# Interface mutations in a minibinder against very short patch repair endonuclease

The starting design was a helical minibinder of 77 residues, modelled against very short patch repair endonuclease from Alphaproteobacteria.

Target sequence: MVDIVSPEKRSKMMAGISGKNTKPELIVRRILHSQGFRYRLHDKSLPGKPDIVLRKWNKVILVDGCFWHGHKDCAIFRLPKSRTEFWQAKIQNNIQRDQANIKLLVSEGWGIIRIWECATKGKTRISPQTMAEILKKSVTKNQAFAEVRGGPETIRT

Starting sequence: DPELERMIDEAERVLERMRRSGEVAPEDIREIALSIADVRAIEDPEEKREYAVDVVRILRALGGASDELLEFLDRNQ

Structure prediction before any mutation:
């Protein structure tokens, strides 16, 4: 992995920003692994190539960036003031594609767990212990759709 | 504002690295470049800062924001 900052800035940043650059998907995968769940990644045979597939439980986990997927009522998501129409159209297309893929997955009998970036990072992140409890419950529960977000109302069904 | 101008310069450097990597759609690169030009043209310091923060948020969402830009974002959210 190639650093994109100078050696001097890297040294200072590494001391003060541990964990900030960890991708949300990796955070979720590490928790699942620690709990002994087996899964496949980015299964191309399924609608939308879902991030994490737990075939034993008939579950898919979608780990979605809050900006790209237009997470409503989320502090991380805000439409840019410059070139707004371009970004709004791109995000709206992503939302429509997400809805279509979720519908297809559900119609094929999959249970879906959607985890928003804001649940995994930043000021609204939930603790790893709490995330582990949520994932274990959501994976093993017979439920068609669950949504996990950061902030005061962590789980939605 | 010298700090703000440095951050805009850093955003442009990050965008150029993303362009060369080929991992980001050319239209996204072009639109961000246009946004940077918009930021540079703004005279009001508070408005300029708000637009710069938006650019950095897009760069973060693309996975390319430097640690320097992430610190800037933390100070301005």
């Amino acid at each position: 992995m190639v650093d994109i900052v100078s050696p001097e800035k890297r040294s200072k940043m590494m001391a003060g920003i541990s964990g900030k650059n960890t991708k949300p998907e990796l955070i979720v995968r590490r928790i699942l692994h620690s709990q002994g769940f087996r899964y496949r990644l980015h299964d191309k045979s399924l609608p939308g190539k879902p991030d994490i597939v737990l075939r034993k439980w008939n579950k898919v986990i979608l780990v979605d960036g809050c900006f790209w997927h237009g997470h409503k009522d989320c502090a991380i998501f805000r439409l840019p003031k410059s070139r707004t129409e371009f970004w709004q159209a791109k995000i709206q297309n992503n939302i429509q594609r997400d809805q279509a893929n979720i519908k297809l997955l559900v119609s094929e009998g999959w249970g879906i767990i959607r985890i928003w970036e804001c649940a995994t990072k930043g000021k609204t992140r939930i603790s790893p212990q709490t995330m582990a409890e949520i994932l274990k419950k959501s994976v093993t529960k017979n439920q068609a759709f669950a949504e996990v977000r950061g902030g005061p109302e962590t789980i939605r069904t | 504002d010298p700090e703000l101008e440095r951050m805009i310069d850093e955003a442009e450097r990050v965008l150029e690295r993303m362009r060369r990597s080929g991992e980001v759609a050319p239209e996204d690169i072009r639109e961000i470049a246009l946004s940077i030009a918009d930021v540079r043209a703004i005279e009001d310091p508070e408005e300029k800062r708000e637009y710069a923060v938006d650019v950095v948020r897009i760069l973060r969402a693309l996975g390319g924001a430097s640690d320097e830009l992430l610190e800037f974002l933390d100070r301005n959210q």

Binder helix 2 lay against target F86, W87 and K90, on a helix, and S82 and R83 in the preceding loop. Helix 3 followed that loop from R78 to S82 and reached the target's aromatic F67 and W68, while helix 4 met target K20 and N21. All structures were computed, and every effect on binding was judged from a structure prediction model's assessment of the interface, without measurement.

Each step mutated the best design so far, called the parent sequence. Mutations always refer to the binder.

## 1. D54E and E68P

With D54E and E68P, the design scored far below the parent sequence. On helix 3, D54 had formed a salt bridge with target R78; the longer glutamate lost it, although it still hydrogen-bonded to the target's K81 backbone. Binder position 68 made no lasting contact, but proline may have disturbed helix 4.

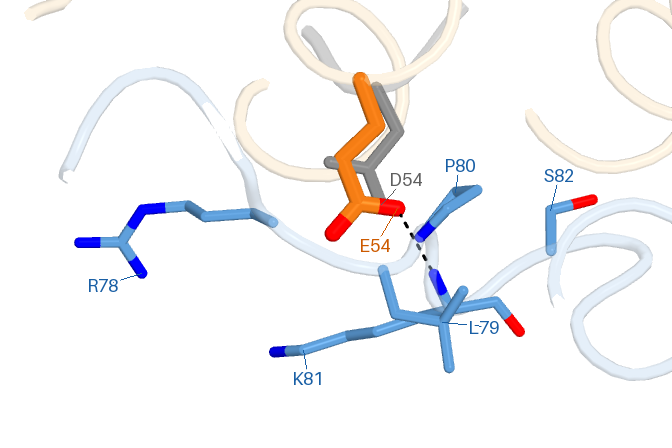
D54E beside target R78 to S82, with the old side chain gray, the new one orange and target residues blue. Each close-up shows one of several predicted models, with close polar atoms joined by dashes; the description keeps to bonds found in a majority of the models.

## 2. E31K and E68R

E31K and E68R left the predicted stability essentially unchanged and were not kept. Lysine on helix 2 gave up the salt bridge to target R83 but still lay against F86 and W87, and the new arginine found no regular partner. New bridges from binder E27 and D38 to target K90 and R83, respectively, may have compensated.

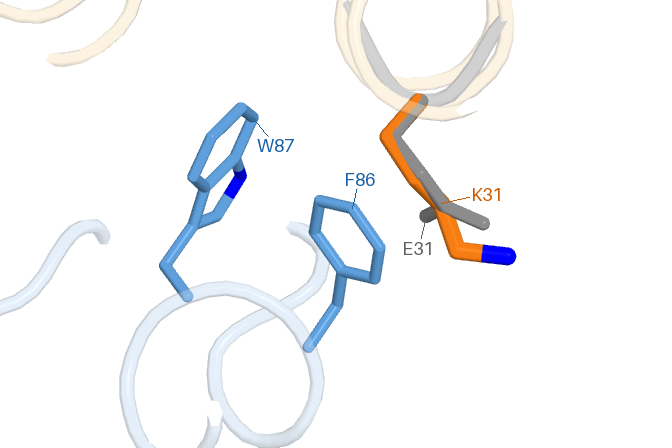
E31K near target F86 and W87, with the old binder superimposed on the new pose.

## 3. E31R and A65R

Together, E31R and A65R were predicted to destabilize the complex greatly. Binder R31 lost the bridge to target R83, while R65, in a loop, gained a hydrogen bond to the target's N21 backbone. Since the same bridge had been lost harmlessly in step 2, its absence alone did not explain the drop.

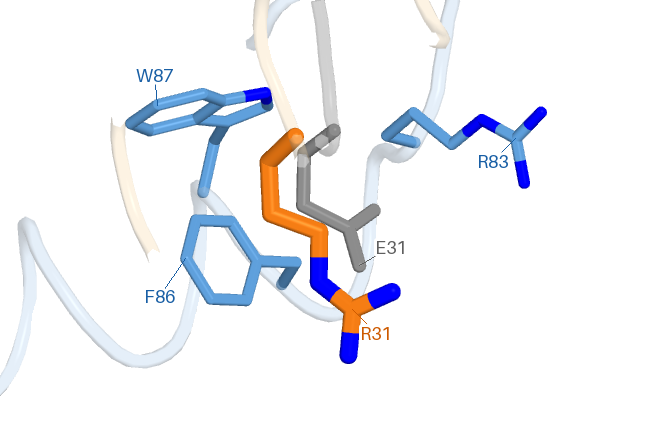
E31R with target R83, F86 and W87.

## 4. A25D and R57Y

The variant carrying A25D and R57Y scored above the parent sequence and replaced it. On helix 3, R57 had held a positive charge near target R78. Tyrosine removed that charge, rested against target F67 and R78, and hydrogen-bonded to the backbone of I76 and R78. Binder loop position 25, previously unengaged, gained a salt bridge to target K90, and binder D38 gained one to R83. Either mutation could have improved the match to this basic surface.

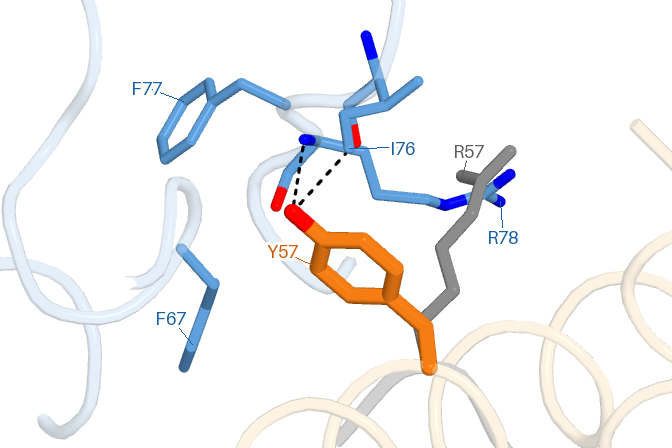
R57Y among target F67, I76, F77 and R78.

## 5. E31D and Y57L

E31D with Y57L fell far below the new parent sequence. Leucine only grazed target R78, losing the tyrosine's hydrogen bonds and its contact with F67. The shortened acid at binder position 31 switched from target R83 to K90, and binder D25, E27 and D28 each lost a contact, suggesting disturbance along both helices.

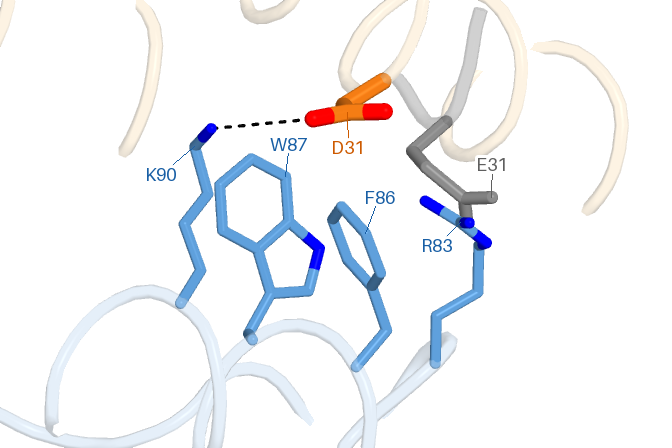
E31D beside target R83, F86, W87 and K90.

## 6. D54N and Y57F

For D54N and Y57F, the prediction was a large destabilization. Neutral asparagine lost the bridge to target R78 and the hydrogen bond to K81. Phenylalanine preserved the ring's packing but, lacking a hydroxyl, made no hydrogen bonds to the target backbone. Similar shapes apparently could not replace the polar chemistry.

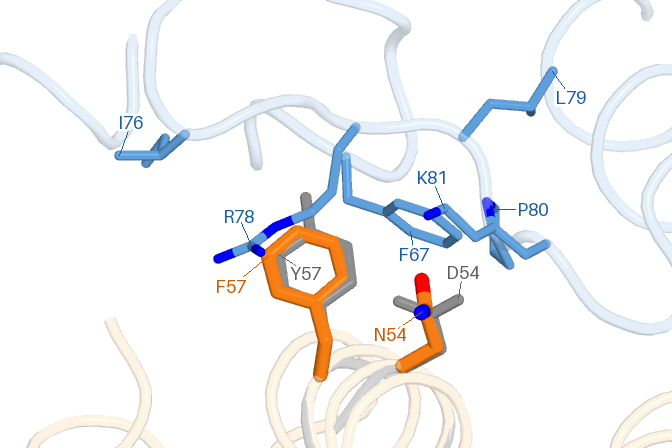
Y57F and D54N with target F67, I76 and R78 to K81, the old binder overlaid on the new pose.

## 7. L34E and D67Y

L34E and D67Y scored about level with the parent sequence, which was retained. Glutamate added a salt bridge to the existing helix 2 contact with target R83. On helix 4, tyrosine lost the hydrogen bond to target N21 and merely brushed S18 and N21. Gain and loss may have cancelled.

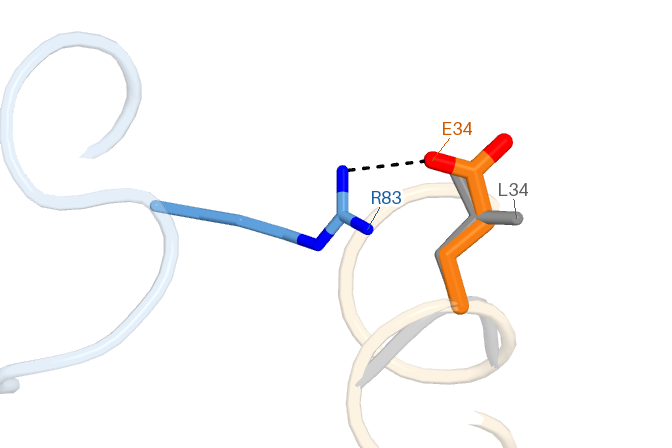
L34E beside target R83, with the old binder superimposed on the new pose.

## 8. D38E and I58V

D38E and I58V were predicted to stabilize the complex, and both entered the parent sequence. On helix 3, the smaller valine kept contact with target P80 and W87 and also met F67. On helix 2, E38 kept the hydrogen bond to target S82 but lost the bridge to R83. A better nonpolar fit was a plausible cause, although neither mutation was tested alone.

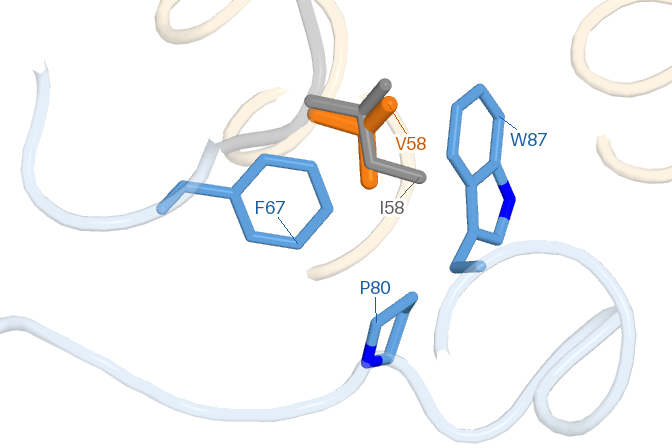
I58V against target F67, P80 and W87.

## 9. V24Y and S35M

Introducing V24Y and S35M made little predicted difference, and neither was adopted. Methionine on helix 2 traded the hydrogen bond to target S82 for packing across P80, S82, R83 and W87, perhaps an even exchange. Binder loop position 24 had no persistent contact before or after.

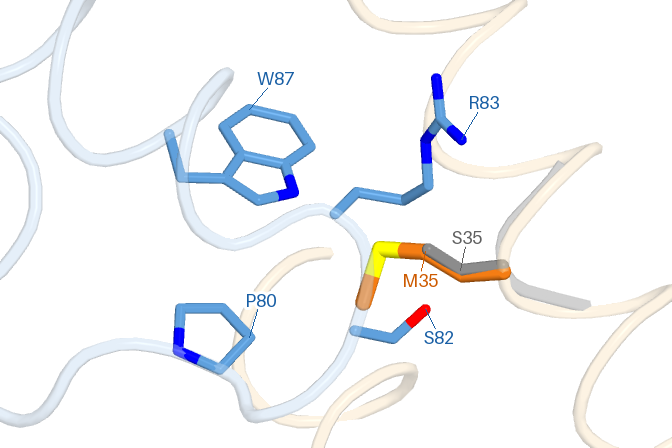
S35M among target P80, S82, R83 and W87.

## 10. S35M and L62M

Paired with L62M, S35M again scored close to the parent sequence without displacing it. Binder M35 repeated its contacts, while M62 on helix 3 stayed against target W68 but left W87. This part of the nonpolar interface seemed to tolerate some reshaping.

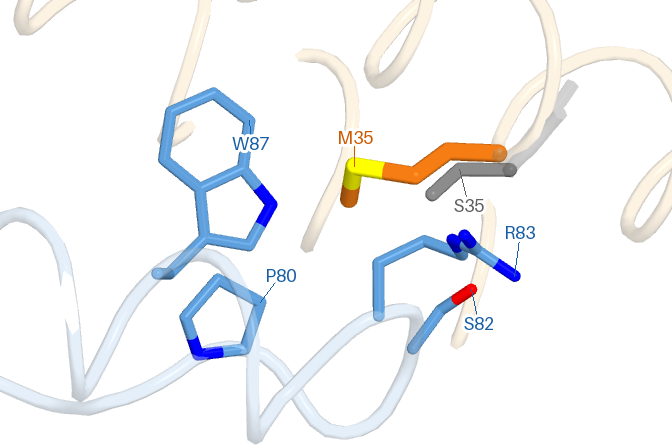
S35M with target P80, S82, R83 and W87.

## 11. S35N and D67E

The combination of S35N and D67E scored below the parent sequence. Asparagine maintained the hydrogen bond to target S82, binder position 67 lost only a faint contact with N21, and binder E50 gained a bridge to target K81. These contacts offered no clear explanation.

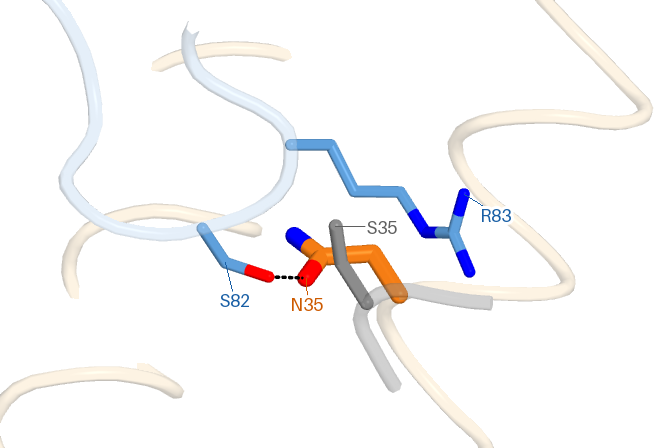
S35N beside target S82 and R83.

## 12. D28I and Y57D

D28I and Y57D were predicted to be roughly neutral and were not carried forward. Isoleucine on helix 2 lost the bridge to target K90 but lay against W68, F86 and W87. Binder D57 retained only packing with target R78. Wider nonpolar contact, or an acid near that arginine, may have offset the missing tyrosine.

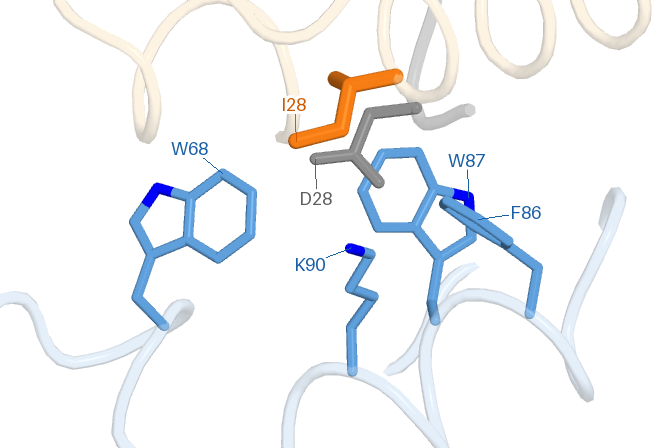
D28I among target W68, F86, W87 and K90.

## 13. D28E and R60D

A variant with D28E and R60D roughly matched the parent sequence, which stayed in place. Binder E28 kept the bridge to target K90 and extended to W68 and F86. Charge reversal at position 60, on helix 3, exchanged a bridge with target E117 for one with K121, so both sites still had complementary partners.

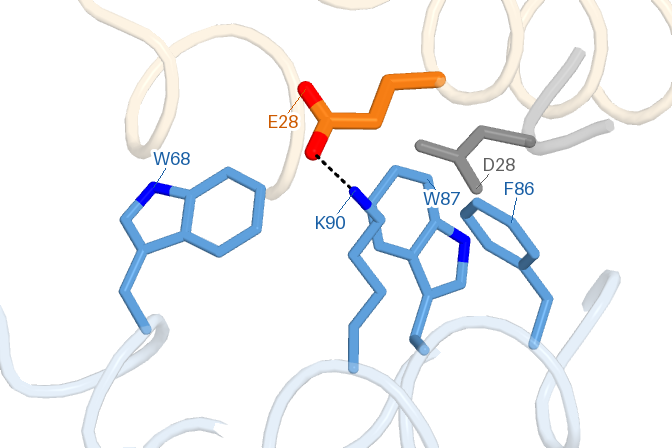
D28E with target W68, F86, W87 and K90.

## 14. E31H and L70F

E31H and L70F brought no appreciable predicted change and were set aside. Histidine lay against target R83 and F86 without the salt bridge, and phenylalanine on helix 4 made fuller contact with target N21. Binder R60 also lost its bridge to target E117, suggesting that neither bridge was essential.

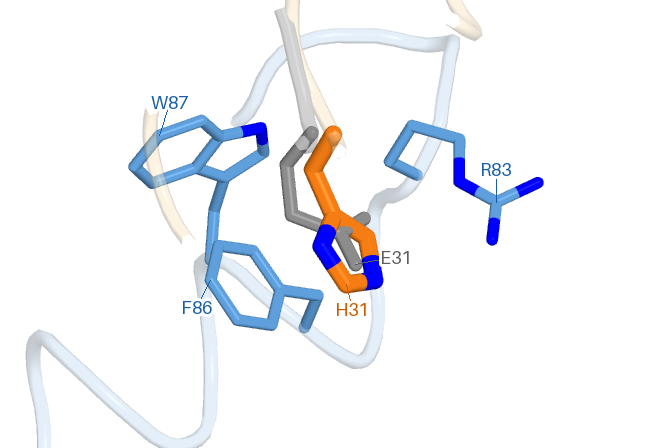
E31H near target R83, F86 and W87.

## 15. D28F and E31Q

With D28F and E31Q, the design scored on a par with the parent sequence, which was kept. Binder positions 25 and 28 lost their bridges to target K90, and position 31 its bridge to R83. The new ring lay against target W68, F86, W87 and K90, again suggesting that packing could substitute for charge here.

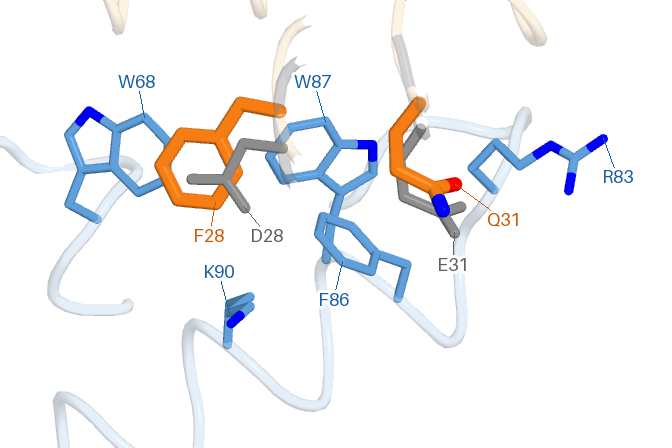
D28F and E31Q among target W68, R83, F86, W87 and K90.

## 16. E27D and D54A

E27D and D54A scored far below the parent sequence. The binder could not be placed reliably, so its new contacts were unknown. Alanine could supply neither the bridge to target R78 nor a side-chain hydrogen bond to K81, though shortening binder E27, which had met target F86 and K90 from helix 2, may also have mattered.

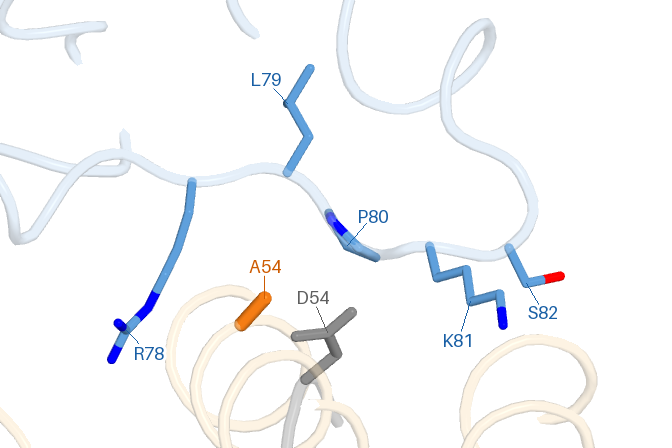
D54A with target R78 to S82.

## 17. D25Q and V53E

Predicted stability held about steady with D25Q and V53E, and the parent sequence stood. Glutamine reduced the bridge with target K90 to a glancing contact, while E53 on helix 3, where valine had only skimmed target R78, gained a backbone hydrogen bond with it. The effects may have balanced, or both been small.

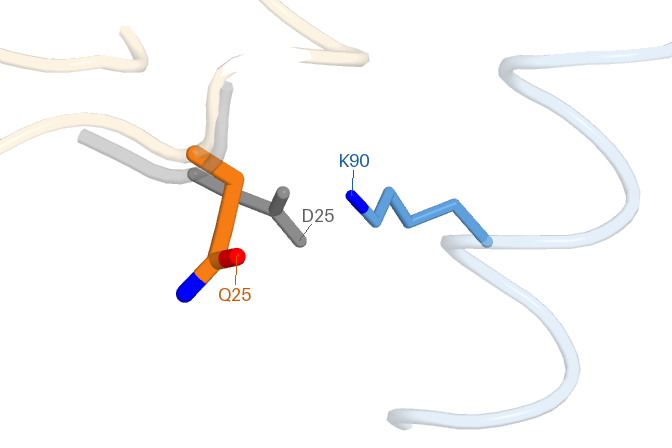
D25Q beside target K90.

## 18. E27W and E31M

E27W and E31M were predicted to destabilize the complex. Both helix 2 positions still touched target F86, but their respective bridges to K90 and R83 were gone. Unlike the ring in step 15, tryptophan reached no further aromatic residues, which may have left the lost charges uncompensated.

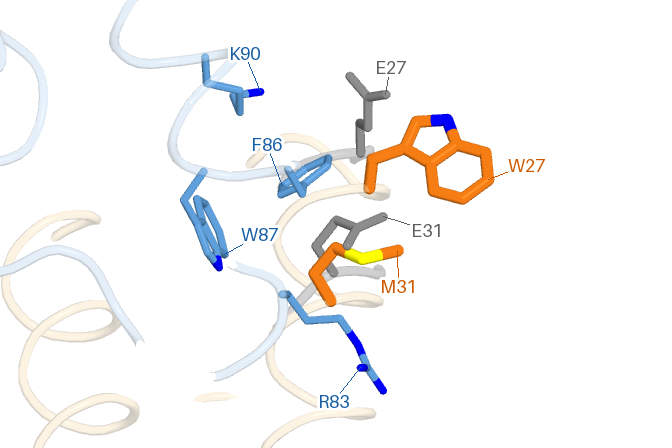
E31M and E27W near target R83, F86, W87 and K90.

## The resulting design and the target's preferences

The best design came from step 8. It carried A25D, D38E, R57Y and I58V, scored above the start and had a confidently predicted interface.

Final sequence: DPELERMIDEAERVLERMRRSGEVDPEDIREIALSIAEVRAIEDPEEKREYAVDVVYVLRALGGASDELLEFLDRNQ

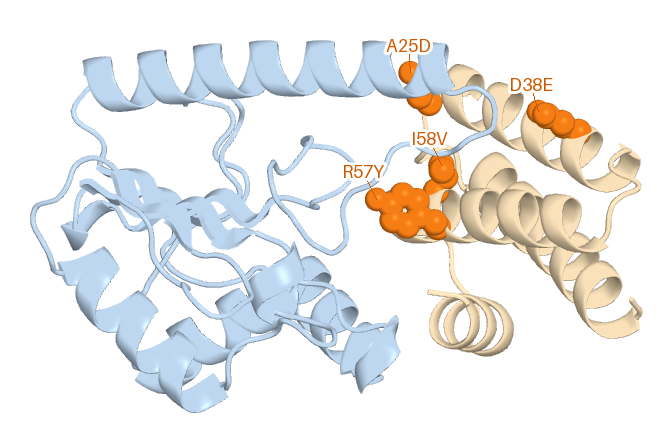
The final complex, with the target pale blue, the binder pale orange and side chains differing from the start as orange spheres.

Because mutations came in pairs, preferences at single positions remained inferences. The predictions most consistently favored aspartate at binder position 54, pairing with target R78 and the K81 backbone; every variant with glutamate, asparagine or alanine there scored far lower. They also favored binder Y57, over a like-charged arginine, beside target R78, and a compact V58 against F67, P80 and W87, with binder I32, A61 and L62 completing the nonpolar surface. Variants with leucine or phenylalanine at 57 fared badly, although aspartate was tolerated alongside D28I.

In and near helix 2, the best model placed acids at 25, 27, 28 and 31 toward target K90 and R83, while binder S35 and E38 hydrogen-bonded to S82. Individual bridges were often replaceable: position 28 accepted isoleucine or phenylalanine, and 31 accepted lysine, histidine or glutamine. Added packing there or at 35 nevertheless brought no clear gain. Beyond replacing D54, the predictions argued against making both 27 and 31 hydrophobic and, with less certainty about the cause, against arginine or aspartate at 31 and the pairing of S35N with D67E.